Engineer: The target is a DUF4166 domain-containing protein from Gammaproteobacteria, possibly just one domain of it: MGNIISRKMGASYDRLSPVIRGVHSGKKVIEGVIRVERGGLLADVICTLFRFPKQNHNCSLRVECHHSSDSILWVRNFDGLILRSHFFSSGNLLCEQMGLLRMYFYPVENDGVLEYRFLKTKFFGIPLPKIFSPKIYAREYEVDGVYCFSVKVSMFAVGKVIAYGGSMDVLTT

The starting binder is a nanobody: EVQLVESGGGLVQAGGSLRLSCVASGITLKNSYVAWYRQPPGNERDWVATIQGSDIDYADSVKGRFTVSRDNAKNTLYLQMNSLEPEDTATYYCWDFYVNIWGQGTLVTVSS

Numbering runs sequentially along each chain, not by an antibody scheme. How does the binder sit?

Analyst: It lies across the target's strand residues Arg84, His86, Phe88 and Gln97. The binder's Tyr33 in CDR1 and Trp95 and Phe97 in CDR3 cover this patch, while CDR2 aspartates pair with the target's Arg102 and Lys122. These structures and all the outcomes are computed, with no measured affinities behind them.

Engineer: The first trial changes the binder's tryptophan 95 to arginine and asparagine 100 to aspartate, both in CDR3. The tryptophan rests on the target's His86, and the asparagine hydrogen-bonds to its Arg84. What happens to affinity?

Analyst: Predicted affinity falls sharply, and no reliable pose emerges. Replacing a broad ring with a positive charge near the target's Arg84 may be costly, but the mutations aren't separated.

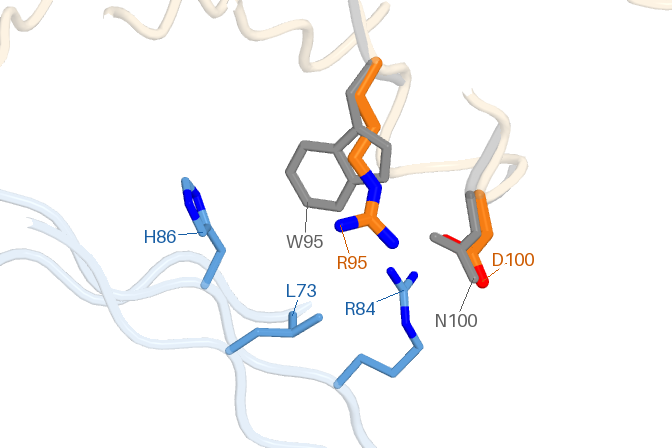
Tryptophan 95 to arginine and asparagine 100 to aspartate near the target's Leu73, Arg84 and His86, with old side chains gray, new ones orange and target residues blue. In every panel, a dashed line is a polar contact in that particular model; the discussion ignores those that don't recur across predictions.

Engineer: In CDR1, take asparagine 31 to leucine and tyrosine 33 to threonine. The asparagine grazes the target's Phe124, while the tyrosine hydrogen-bonds to its His86 and covers His86, Phe88 and Gln97. Is association disrupted?

Analyst: Yes, predicted association weakens. The leucine settles against the target's Phe124, but the threonine keeps only Gln97. Losing the ring probably outweighs the gain.

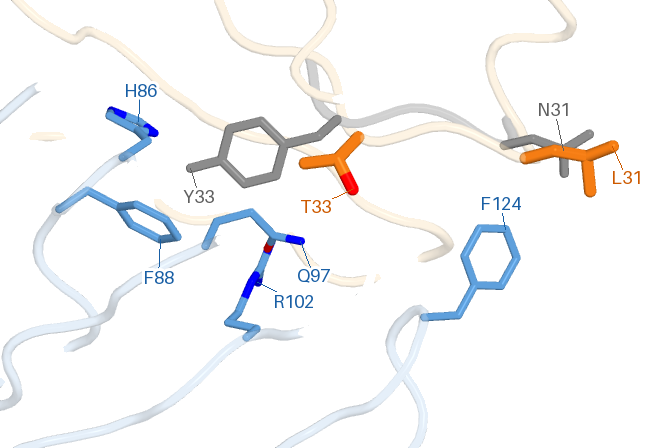
Tyrosine 33 to threonine and asparagine 31 to leucine, with the target's His86, Phe88, Gln97 and Phe124.

Engineer: With asparagine 100 to serine alone, changing that partner of the target's Arg84, would the binder hold more firmly?

Analyst: No, less firmly in the prediction. Serine hardly reaches the arginine, and its shortness may be the reason the hydrogen bond goes.

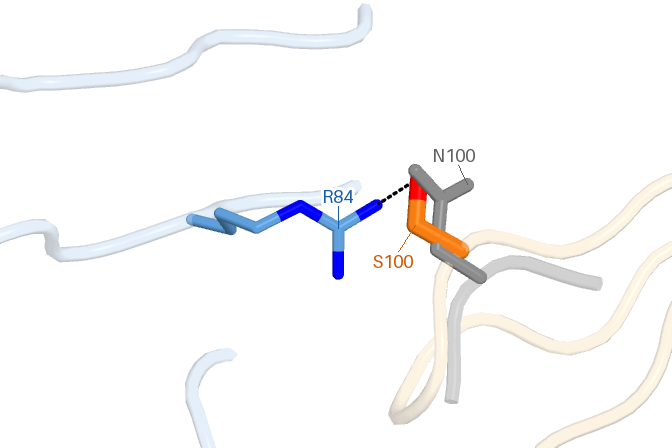
Asparagine 100 to serine beside the target's Arg84.

Engineer: Characterise glutamine 52 to phenylalanine, in CDR2, with asparagine 100 to histidine. The old residues hydrogen-bond to the target's Arg102 and Arg84, respectively.

Analyst: Neutral: predicted binding is about unaltered. Both bonds go, but the phenylalanine lies against the target's Gln97 and Phe124, perhaps compensating. The histidine only brushes its Leu73. The starting sequence remains the working design.

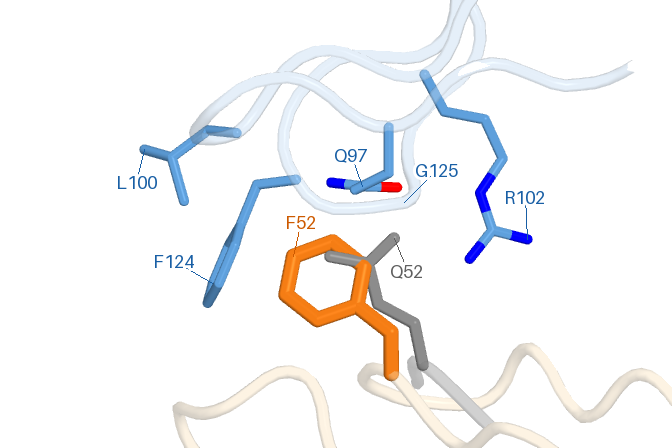
Glutamine 52 to phenylalanine among the target's Gln97, Arg102 and Phe124.

Engineer: Could tyrosine 33 to phenylalanine, with asparagine 100 to aspartate, give a tighter hold? The old residues hydrogen-bond to the target's His86 and Arg84.

Analyst: Yes, a tighter hold is predicted, and both mutations enter the working design. The phenylalanine lies on the target's Phe88, Gln97 and Arg102, and the binder's framework gains hydrogen bonds to the target's His66 and Ser68. The aspartate scarcely touches Arg84, so a salt bridge isn't the evident explanation. Neither mutation can take sole credit.

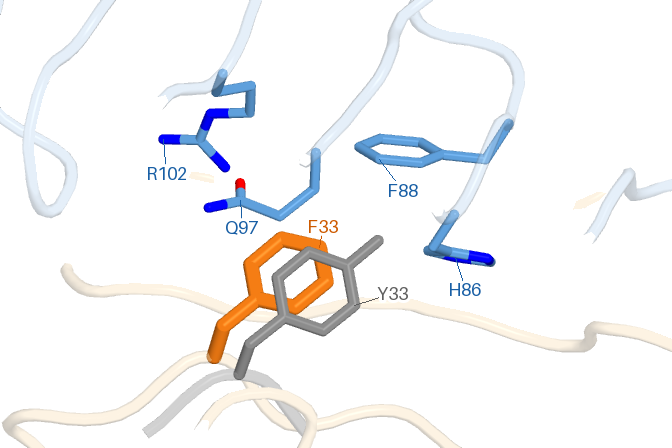
Tyrosine 33 to phenylalanine with the target's His86, Phe88, Gln97 and Arg102.

Engineer: Consider alanine 59 to leucine in CDR2 and tyrosine 98 to phenylalanine in CDR3. The alanine meets the target's Asp70, the tyrosine its Leu100 and Phe124. This variant and the working design bind about equally: true or false?

Analyst: False; it is predicted to bind far worse, with no dependable pose. Leucine's bulk or the missing hydroxyl could be responsible.

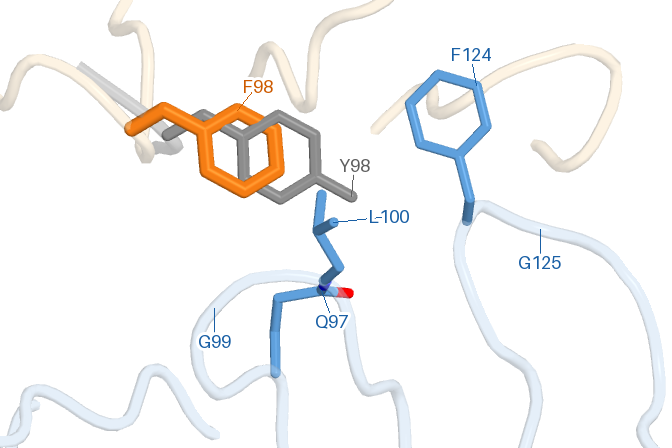
Tyrosine 98 to phenylalanine near the target's Gly99, Leu100 and Phe124.

Engineer: Now aspartate 55 to leucine, in CDR2, with tyrosine 98 to valine. The aspartate forms salt bridges with the target's Arg102 and Lys122, and the tyrosine lies on its Leu100 and Phe124. How does affinity respond?

Analyst: Computed affinity drops steeply, and the binder finds no convincing placement. Removing both a complementary charge and an aromatic ring plausibly hurts, though their shares are unknown.

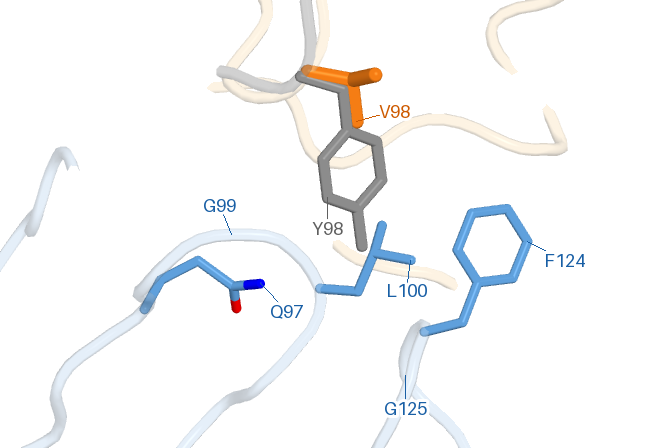
Tyrosine 98 to valine near the target's Leu100, Phe124 and Gly125.

Engineer: Does alanine 59 to valine, where the alanine touches the target's Asp70, disrupt association?

Analyst: No, association is predicted to improve, and valine joins the working design. It still meets Asp70 and may fill the space a little better. Contacts elsewhere are both gained and lost, so they offer no clear explanation.

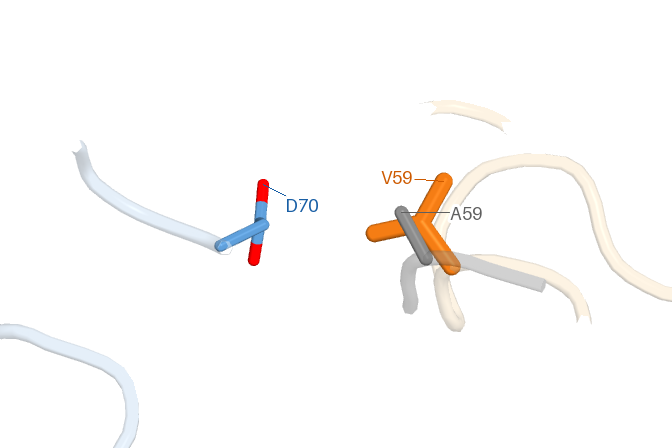
Alanine 59 to valine against the target's Asp70.

Engineer: The binder's Phe97 spans the target's Arg84, Ser85, His86, Gln97 and Gly99. Would phenylalanine 97 to valine hold more firmly?

Analyst: No, much less firmly by prediction, without a credible pose. A branched stub may be unable to copy the ring's coverage while still getting in the way.

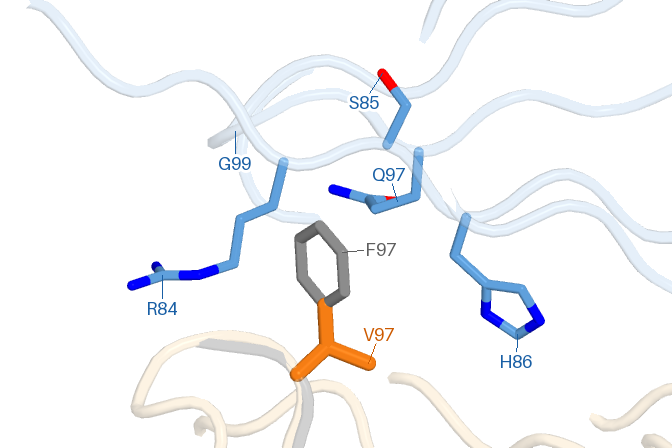
Phenylalanine 97 to valine with the target's Arg84, His86 and Gln97.

Engineer: How would you characterise phenylalanine 33 to isoleucine? That ring sits on the target's Phe88 and Gln97.

Analyst: Strongly unfavourable: predicted binding suffers and the pose becomes uncertain. Isoleucine is also hydrophobic, so the flat aromatic shape seems to matter, consistent with the earlier threonine result.

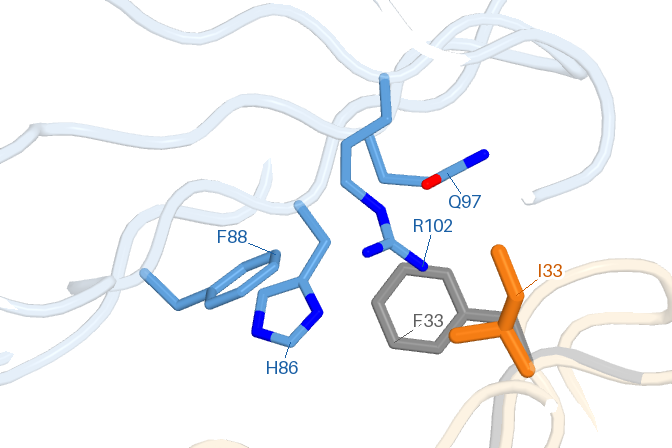
Phenylalanine 33 to isoleucine near the target's Phe88 and Gln97.

Engineer: Could phenylalanine 97 to leucine, where the ring covers the target's Arg84 to His86, Gln97 and Gly99, tighten the hold?

Analyst: No, the modelled hold is far looser, again with no trustworthy pose. Like valine, leucine may be the wrong shape to lie along these strands.

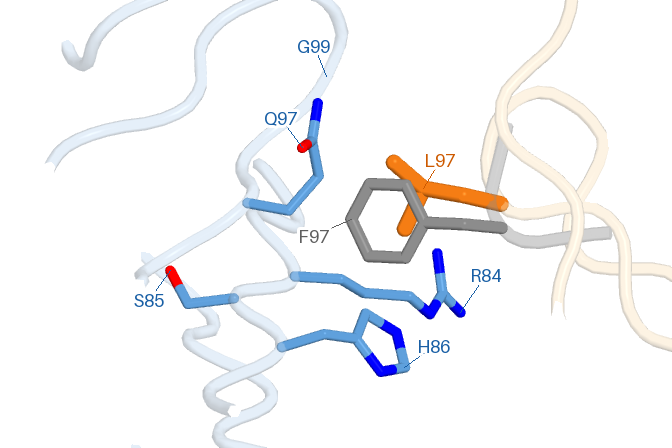
Phenylalanine 97 to leucine with the target's Arg84, His86 and Gly99.

Engineer: Take aspartate 55 to glutamate with phenylalanine 97 to glycine. The aspartate pairs with the target's Arg102 and Lys122, and the ring covers that same strand patch. Binding stays about equal: true or false?

Analyst: False; the variant is predicted to bind better, and both mutations go into the working design. Glutamate keeps the salt bridge to the target's Lys122, while glycine makes only glancing contact. The binder's Trp95 now reaches the target's Gln97, and its Tyr98 hydrogen-bonds to the backbone of the target's Gly125. Glycine may let CDR3 settle in a way valine and leucine cannot, but its effect isn't separated from glutamate's.

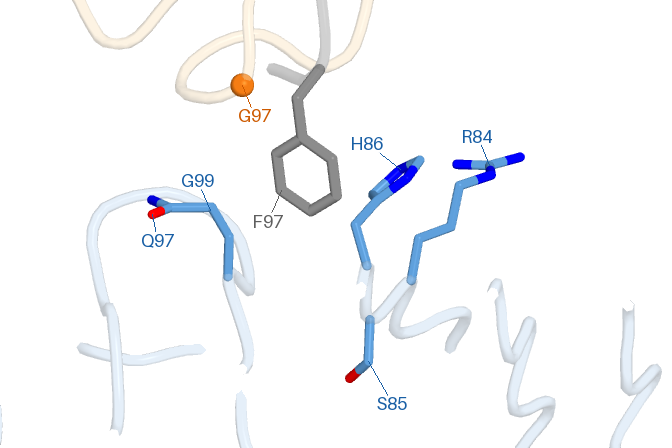
Phenylalanine 97 to glycine near the target's His86, Gln97 and Gly99.

Engineer: What do asparagine 31 to leucine and valine 59 to leucine do to affinity? The asparagine skims the target's Phe124, and the valine rests on its Asp70.

Analyst: Predicted affinity holds steady, so neither is kept. Each leucine makes much the same contact as the residue it replaces.

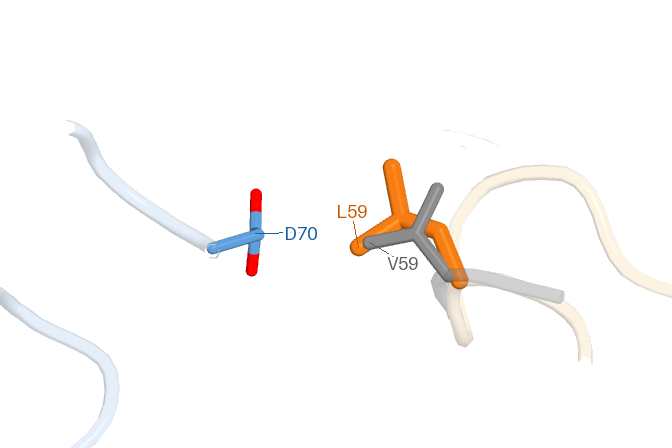
Valine 59 to leucine beside the target's Asp70.

Engineer: Does valine 59 to leucine by itself, at that contact with the target's Asp70, disrupt association?

Analyst: Yes, severely in the prediction, leaving no reliable pose. Crowding is conceivable, but the same leucine is tolerated alongside the binder's Leu31. The contacts don't explain the difference.

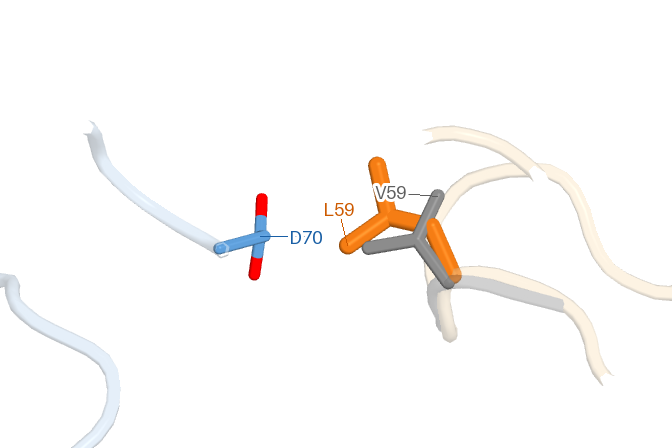
Valine 59 to leucine, with the target's Asp70 drawn.

Engineer: With asparagine 31 to phenylalanine and glycine 97 to glutamine, would the grip be firmer? The asparagine lightly touches the target's Phe124, the glycine its Gln97 and Gly99.

Analyst: No, it is expected to be far weaker, with the placement unresolved. Glutamine may obstruct the resettled CDR3, or the new CDR1 ring may fit poorly.

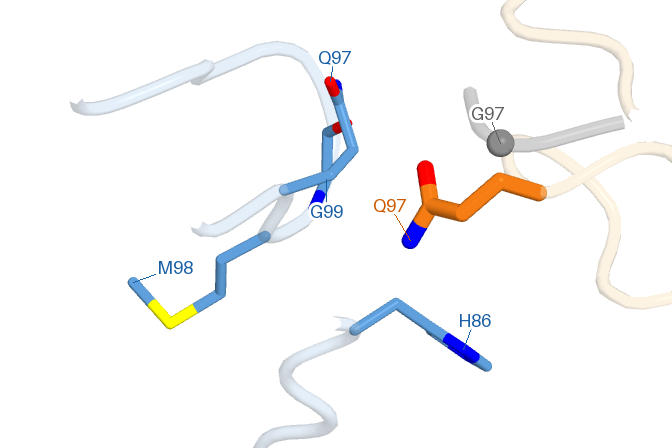
Glycine 97 to glutamine near the target's His86, Gln97 and Gly99.

Engineer: Characterise asparagine 31 to phenylalanine with phenylalanine 33 to tyrosine. The asparagine grazes the target's Phe124, and the ring lies on its Phe88, Gln97 and Arg102.

Analyst: Very unfavourable for predicted binding, with no settled pose. Tyrosine fits in the starting design, but its hydroxyl may not suit the present arrangement. The binder's Phe31, shared with the previous trial, is equally suspect.

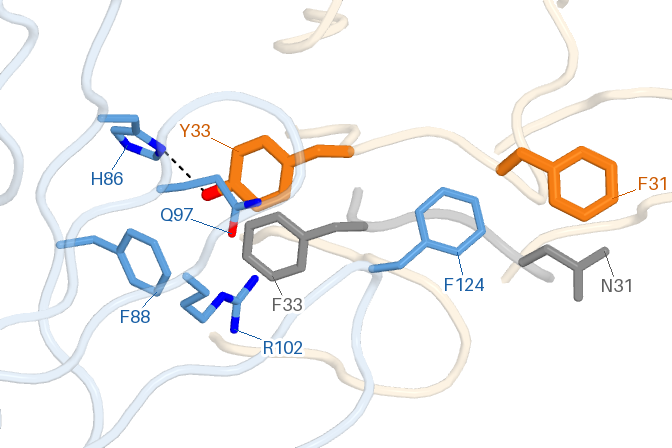
Phenylalanine 33 to tyrosine and asparagine 31 to phenylalanine, with the target's Phe88, Arg102 and Phe124.

Engineer: Could lysine 30 to alanine give a tighter hold? This CDR1 lysine has no lasting contact with the target.

Analyst: No, the predicted hold stays similar, and the lysine remains. Alanine makes no regular contact either, which probably explains the indifference.

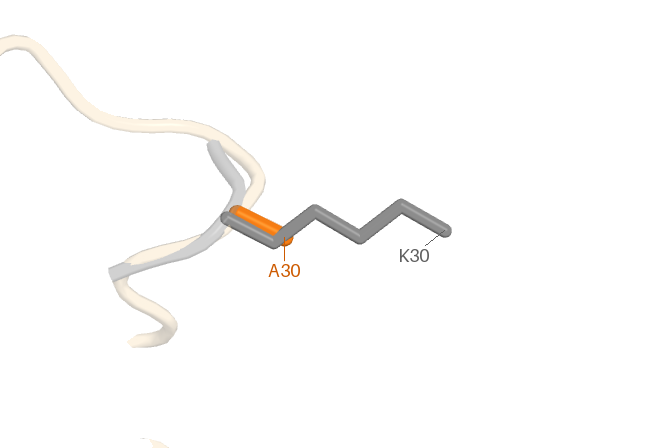
Lysine 30 to alanine, with no target residue near enough to draw.

Engineer: Take phenylalanine 33 to tyrosine with glycine 97 to arginine. The ring covers the target's Phe88, Gln97 and Arg102, and the glycine brushes its Gln97 and Gly99. They leave binding about equal: true or false?

Analyst: False; predicted binding is far worse, and no credible pose appears. Arginine brings bulk and positive charge toward an already basic surface, though the restored hydroxyl could also contribute.

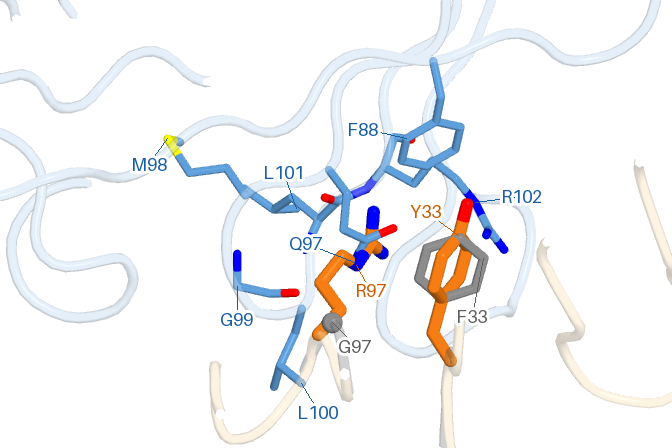
Glycine 97 to arginine and phenylalanine 33 to tyrosine, with the target's Phe88, Gln97, Gly99 and Arg102.

Engineer: Which design comes out best overall?

Analyst: The one carrying tyrosine 33 to phenylalanine, aspartate 55 to glutamate, alanine 59 to valine, phenylalanine 97 to glycine and asparagine 100 to aspartate. It is predicted to bind far better than the start, with a confidently modelled interface: EVQLVESGGGLVQAGGSLRLSCVASGITLKNSFVAWYRQPPGNERDWVATIQGSEIDYVDSVKGRFTVSRDNAKNTLYLQMNSLEPEDTATYYCWDGYVDIWGQGTLVTVSS

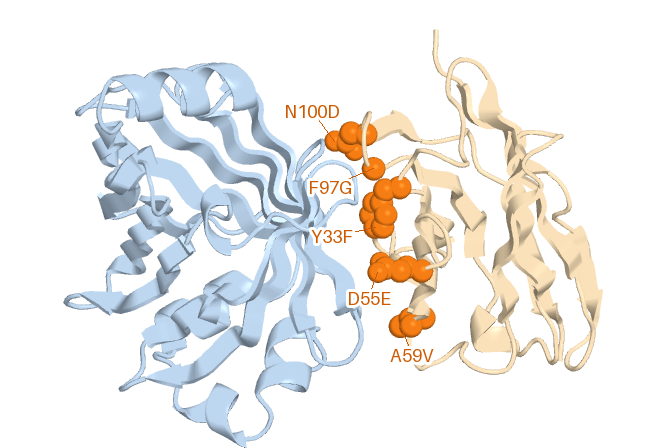
The final complex, target pale blue and binder pale orange, with side chains that differ from the start as orange spheres.

Engineer: What does this target want from a binder?

Analyst: The predictions favor aromatic cover for its strands: the binder's Phe33 on the target's Phe88, Gln97 and Arg102, and its Trp95 on the target's His86, Phe88 and Gln97. The binder's Tyr98 adds a ring against the target's Leu100 and Phe124, with a hydrogen bond to the Gly125 backbone.

Around these, they favor polar partners. The binder's Glu55 pairs with the target's Lys122, and its Gln52, Asp57 and Asp100 hydrogen-bond to the target's Arg102, Ser90 and His86, respectively. Binder framework residues 45 to 47 hold the target's Ser68 to Ser71 loop, with a compact valine at binder position 59 against Asp70. Glycine suits binder position 97, at least alongside Glu55.

On the binder, the predictions argue against non-aromatic residues at 33, valine or leucine at 97, leucine alone at 59 and serine at 100. Arginine at 95 or 97, glutamine at 97, phenylalanine at 31, leucine at 55 and replacing Tyr98 also look risky, though that evidence comes only from paired mutations.